Minibinder variants against a cupin barrel protein

The starting design was a 64-residue minibinder with this sequence: GPPILAEVPEQLYRQLQQDPEIRRIAERIVRMFALLFLGVKEKDVEKITVDFRANPNLPWNRKH

Its target was a Cupin 2 conserved barrel domain-containing protein from Mesangiospermae, possibly a single domain of it: MKEVEVWLQTFGPDQKTPIHRHSCEEFFVVLKGKGTLLLGSSSLKYPGEPQEIPIFQNSTFSVRGNDPHQVWNSDEHEDLQVLVTISHPPVKIFIYNDWSMPHTAAKLKFPSYWDEDCLPAPKDEL

Structure prediction before any mutation:
């Protein structure tokens, strides 16, 4: 029997996830609104300059395991709402302060609790 | 094929129970995920039973 988790995430204007990576498979569907997916790479020492990909209602996309990514409601007016399906719970998430931080410096935040961290305070790189 | 157990936050679980359209969309998404990532064959994807279960320990991300 396969087990998955399904999450519903709602972002107000200009809100965004941390820059983060995890090994689980992840699939997104945009239910409402529009925004930007920022997508880095796991194939080098650090994420690199992110690719900015527009997302909008009915967009579907997946993120490869361990690719750093960030979901951003870049719209000034509407909420962005996405449905997220992930495999192999529990999810271990590594968080970056910025796109130039090496993968090895990303900090584990486990388990993933966006609601518990709705006070986003990006840590300075040390 | 075997059923898929989809654990969801309590708030999403309530929405699935209250809104048949949200439930239908969520089931479709889980089937697509199974096809893409869980090894389910295309001929079997529409036959999968999706069982939703509330898990009170999952975070509910309601804002930003």
């Amino acid at each position: 029997m396969k087990e998955v988790e399904v999450w519903l995430q709602t972002f107000g204007p200009d809100q965004k996830t941390p820059i983060h990576r995890h090994s689980c498979e992840e699939f997104f569907v945009v239910l409402k609104g529009k925004g930007t997916l920022l997508l880095g790479s796991s194939s080098l020492k650090y994420p690199g300059e992110p690719q900015e990909i527009p997302i909008f209602q009915n967009s579907t996309f997946s993120v490869r395991g361990n690719d750093p990514h960030q979901v951003w409601n870049s719209d000034e007016h509407e909420d962005l709402q996405v449905l997220v399906t992930i495999s192999h719970p529990p999810v271990k998430i590594f968080i970056y302060n910025d796109w130039s931080m090496p993968h090895t410096a990303a900090k584990l935040k486990f388990p993933s609790y966006w609601d518990e961290d709705c006070l986003p305070a990006p840590k300075d790189e040390l | 094929g075997p059923p898929i157990l989809a654990e969801v936050p309590e708030q999403l679980y309530r929405q699935l129970q209250q809104d048949p359209e949200i439930r239908r969309i969520a089931e479709r998404i889980v089937r697509m995920f199974a096809l893409l990532f869980l090894g389910v064959k295309e001929k079997d994807v529409e036959k999968i039973t999706v069982d939703f279960r509330a898990n009170p320990n999952l975070p509910w991300n309601r804002k930003h």

The binder's first strand paired with the backbone of target K2, V4 and V6. Its first helix lay against target V6 and L8, and its second covered a largely hydrophobic patch including F27, V29, L83 and I86. Its tail reached target Y113 and W114. All structures and binding effects here were computed predictions, not measurements. Each round changed the baseline, meaning the best binder so far.

1. I to N at position 4 was predicted to be an affinity-reducing change. In the first strand, I4 had rested against target V4, whereas the variant could not be placed reliably. A short polar side chain may have suited that hydrophobic contact poorly.

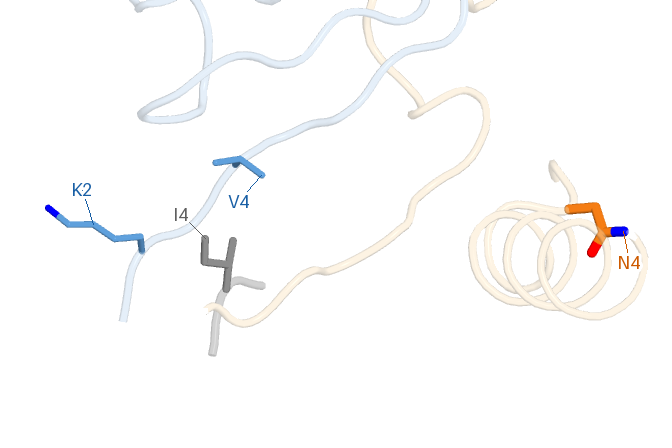
I to N at position 4, laid onto the earlier pose, with the old side chain gray, the new one orange, and target K2 and V4 blue. Throughout, dashed lines are the polar contacts of just the one model drawn; only those that persist from model to model count as bonds in the text.

2. I to V at position 4 neither helped nor hurt modelled binding. The smaller side chain still met target V4 and also touched K2, while binder N61 gained a backbone hydrogen bond with target L8. Valine seemed an adequate substitute, but the baseline kept I4.

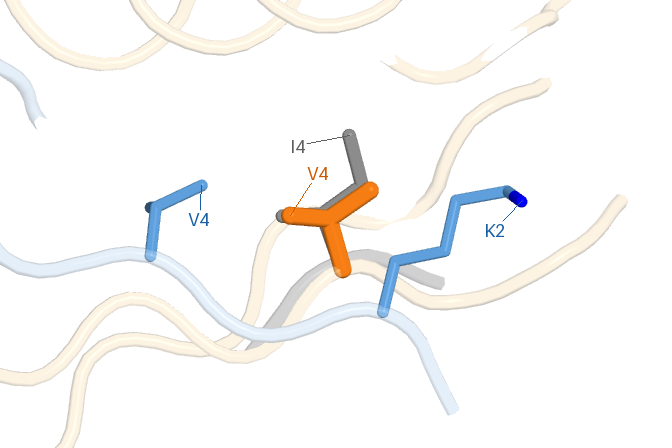
I to V at position 4, with target K2 and V4.

3. With L to K at position 12, affinity was expected to decrease. L12, in the first helix, had nestled against target V6 and L8. No dependable pose emerged for the variant, but putting a charge against those nonpolar residues was a plausible cost. L12 stayed.

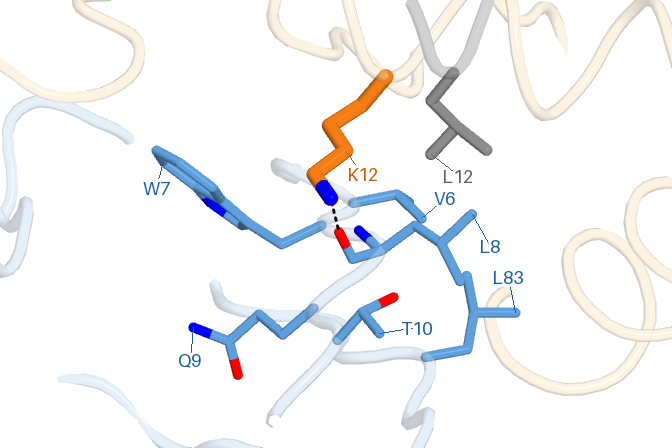
L to K at position 12, with target V6, W7, L8 and L83.

4. F to Y at position 37 was computed to be affinity-neutral. In the second helix, F37 had touched target E25 and S62. Tyrosine kept the E25 contact, reached F27 and hydrogen-bonded to S62. That bond perhaps only repaid the cost of taking a hydroxyl out of water, and F37 was retained.

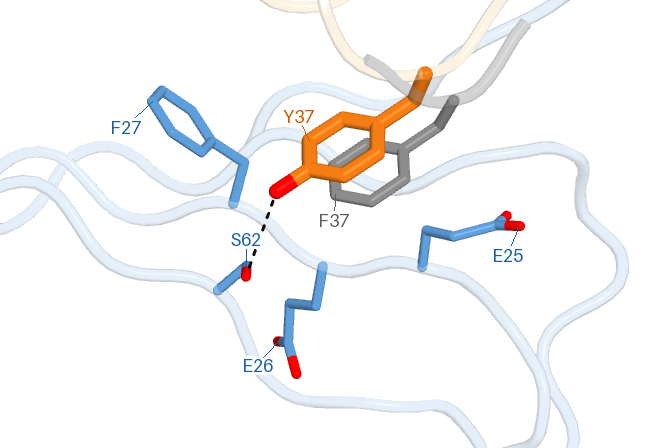
F to Y at position 37, with target E25, E26, F27 and S62.

5. L to K at position 5 made no clear difference to predicted binding. This first-strand residue kept its backbone hydrogen bonds with target K2 and V4 and its contact with E3. Lysine added a salt bridge to E3 and a contact with M1, but salt bridges near solvent often yield little. The baseline stood.

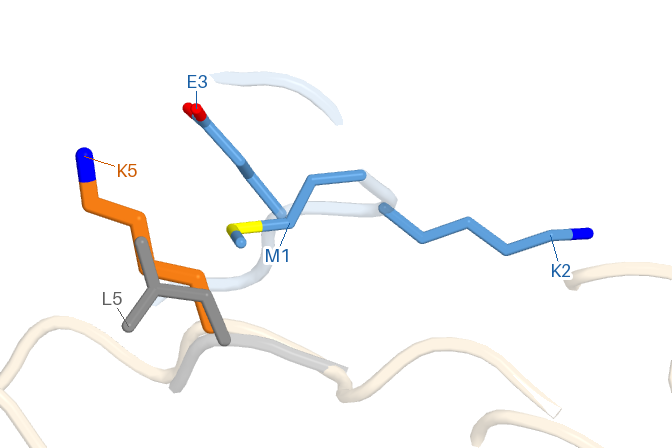
L to K at position 5, with target M1, K2 and E3.

6. With L to I at position 5, affinity was expected to stay put. Like leucine, isoleucine lay against target E3 and paired with the backbone of K2 and V4. Its branched shape, generally suited to strands, brought no evident advantage and was not adopted.

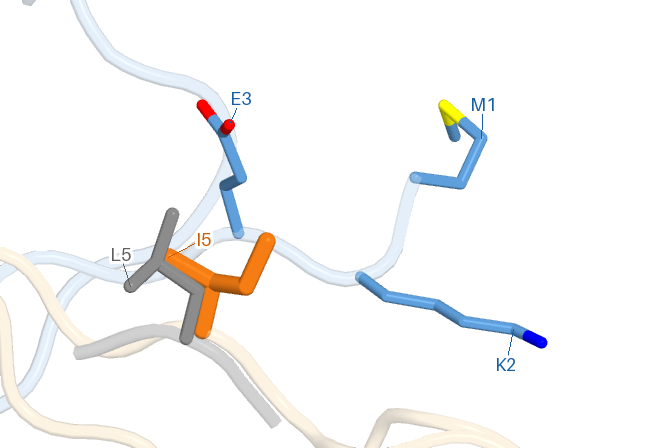
L to I at position 5, with target M1, K2 and E3.

7. E to N at position 7 was predicted to enhance affinity. E7, in the first strand, had held a negative charge near target E3 and E5. Asparagine preserved the pairing with target V4 and V6, added a hydrogen bond to the V4 backbone and rested against E5. Relief of charge repulsion probably contributed, and N7 entered the baseline.

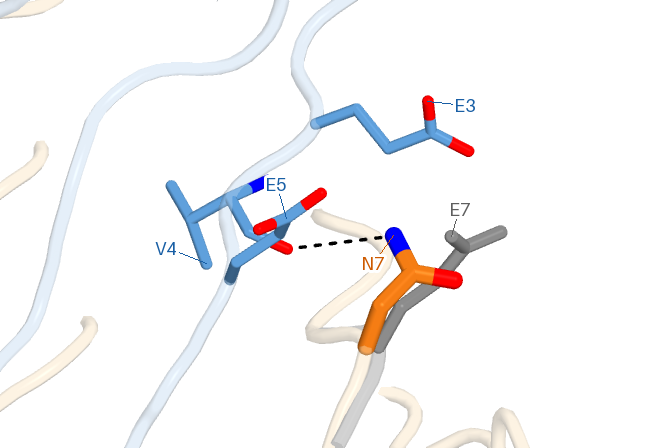
E to N at position 7, with target E3, V4 and E5.

8. F to Y at position 33 greatly helped modelled binding. From the second helix, F33 had contacted target V4, E25, F27, T85, I86 and S87. Tyrosine kept V4, T85 and I86 and hydrogen-bonded to the E25 backbone, suggesting that its hydroxyl had found a polar partner beside a hydrophobic patch. Binder N7, I25 and I29 also gained contacts with target H88, L31 and V84, respectively, while binder F37 lost target F27. Y33 was carried forward.

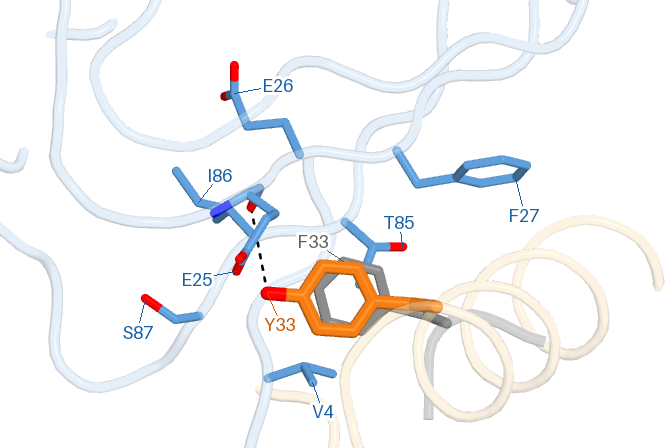
F to Y at position 33, with target V4, E25, F27, T85 and I86.

9. With I to Q at position 4, predicted affinity held about level. Glutamine traded the contact with target V4 for a hydrogen bond to the K2 backbone, while binder L5 lost its own bond to K2 and its contact with M1. Polarity was therefore tolerated here, perhaps because glutamine reached a partner that the shorter asparagine could not. I4 remained.

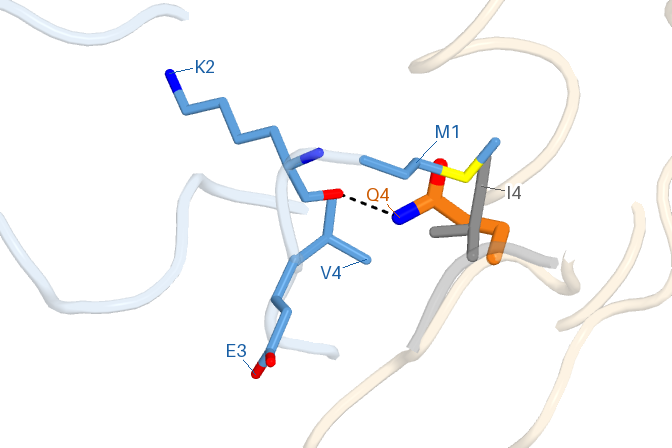
I to Q at position 4, with target M1, K2, E3 and V4.

10. I to A at position 29 was an affinity-enhancing change in the predictions. In the second helix, I29 had touched target F27, V29, L83 and V84, of which alanine kept only F27. Binder Y33, however, gained target E26, F27 and S87, while binder N7 lost target E5 and H88. Less bulk may have let the helix settle better around Y33. A29 joined the baseline.

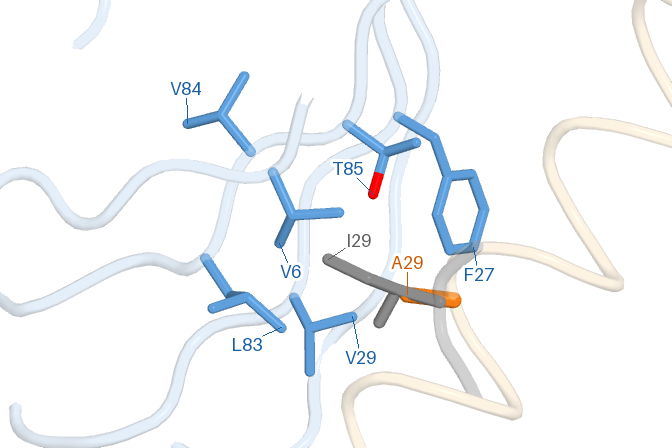
I to A at position 29, with target F27, V29, L83 and V84.

11. H to N at position 64 neither helped nor hurt computed binding. The terminal histidine had hydrogen-bonded to target Q9 and the T10 backbone and touched F11 and C118. Asparagine only grazed target Q15, L119, P120 and P122, so the old contacts apparently counted for little. H64 stayed.

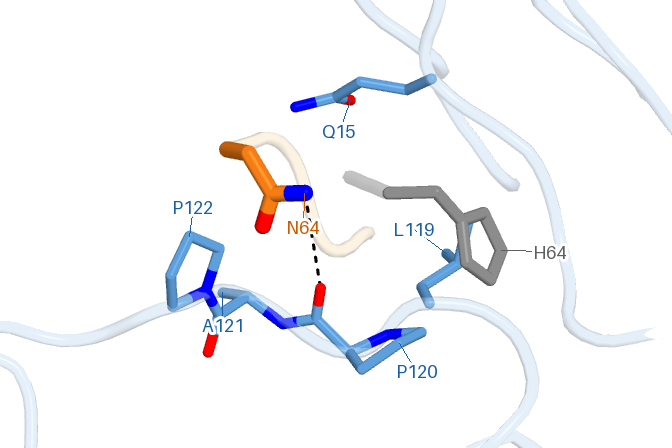
H to N at position 64, with the old binder laid onto the new pose near target Q15, L119, P120 and P122.

12. With L to V at position 5, affinity was expected to remain similar. Valine preserved the contacts with target M1 and E3 and the pairing with K2 and V4. Losses elsewhere, including the salt bridge from binder R53 to target E3, carried no apparent cost. The backbone seemed to matter most at this position, and L5 was kept.

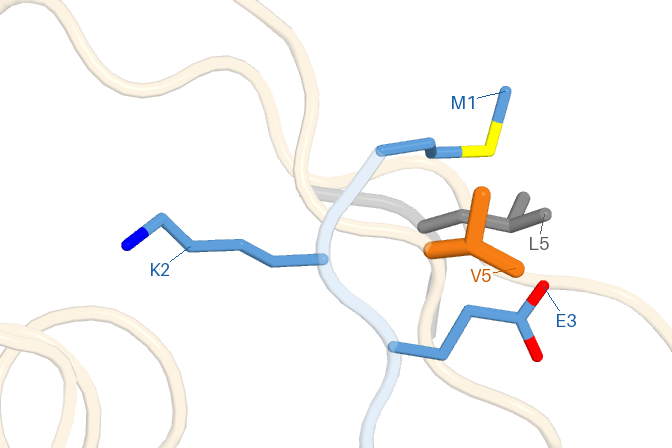
L to V at position 5, with target M1, K2 and E3.

13. P to A at position 3 was modelled as affinity-neutral. At the start of the first strand, both residues merely brushed target M1 and K2, presumably leaving little to gain or lose. The baseline was unchanged.

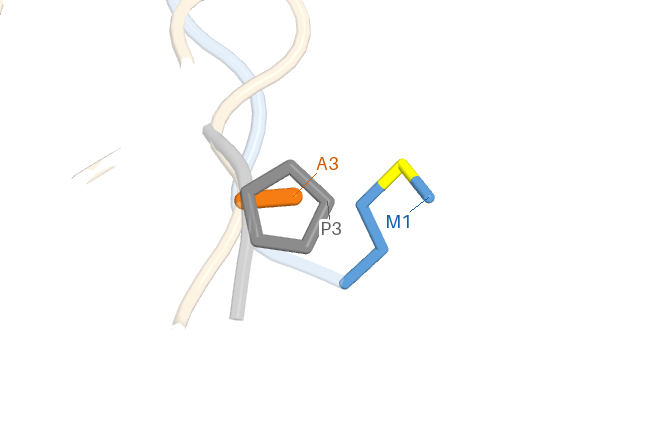
P to A at position 3, with target M1.

14. P to E at position 3 left predicted binding much as it was. Glutamate only skimmed target K2 and formed no salt bridge, despite their opposite charges. Binder H64 picked up a contact with target Q9 to no evident effect, and P3 stayed.

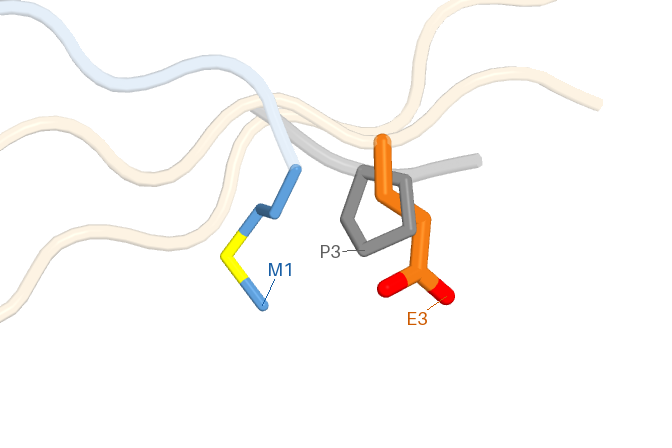
P to E at position 3, with target M1.

15. With L to P at position 38, affinity was predicted to fall sharply. In the loop after the second helix, L38 had leaned on target K2 and hydrogen-bonded to it through its own backbone. Proline made no consistent target contact, and the binder sat differently. Its rigid ring and missing amide hydrogen may have distorted the loop. L38 was retained.

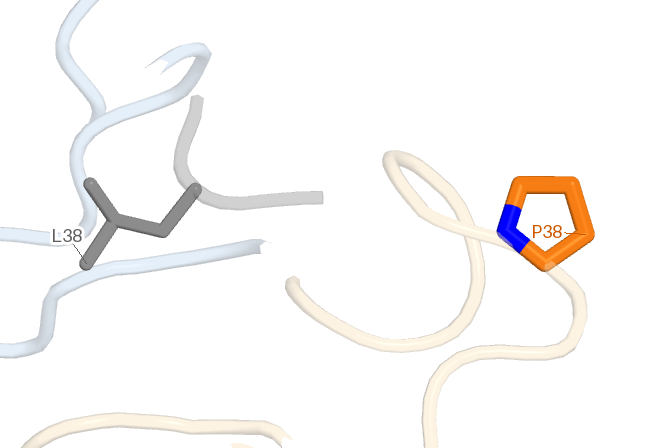
L to P at position 38, with the old binder laid onto the new pose and no target residue near enough to draw.

16. K to F at position 63 was computed to enhance affinity. In the tail, K63 had touched target T10, whereas phenylalanine lay against W114, plausibly a better match between aromatic rings. Binder L58 gained target W7, and binder N7 regained target E5 and H88, although the tail lost hydrogen bonds to target L8 and T10. F63 was carried forward.

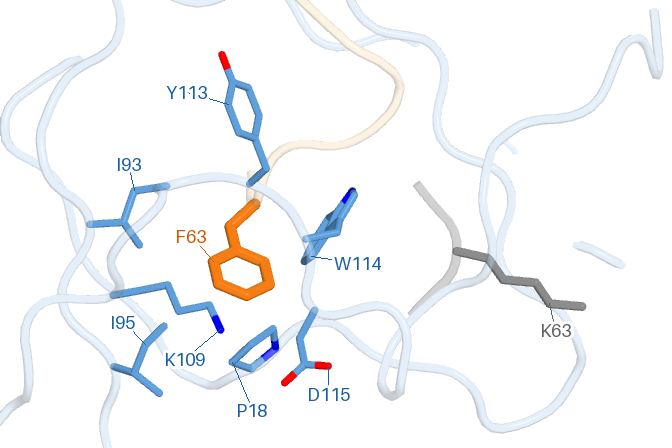
K to F at position 63, with the old binder laid onto the new pose near target P18, I93, Y113 and W114.

The best design overall combined N7, A29, Y33 and F63. It had a confidently modelled interface and was predicted to bind far better than the start.

Final sequence: GPPILANVPEQLYRQLQQDPEIRRIAERAVRMYALLFLGVKEKDVEKITVDFRANPNLPWNRFH

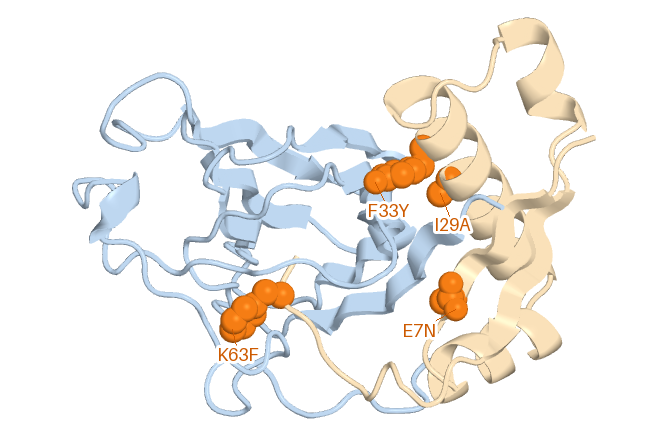
The whole final complex, with the target pale blue, the binder pale orange and the side chains that differ from the start as orange spheres.

The predictions favored a binder strand paired with target K2, V4 and V6, carrying neutral asparagine at position 7 beside the target's acidic E3 and E5. In the second helix, they most strongly favored tyrosine at 33, which combined hydrophobic contact with a hydrogen bond to the target E25 backbone. Alongside it, they preferred a small alanine at 29 against target F27. They also favored leucine at 12 against target V6 and L8, leucine at 38 beside target K2, and an aromatic ring at 63 against target W114.

Binder positions 3, 5, 37 and 64 tolerated the changes tried, and position 4 accepted valine or glutamine. The predictions argued against asparagine at 4, a negative charge at 7, lysine at 12 and, above all, proline at 38.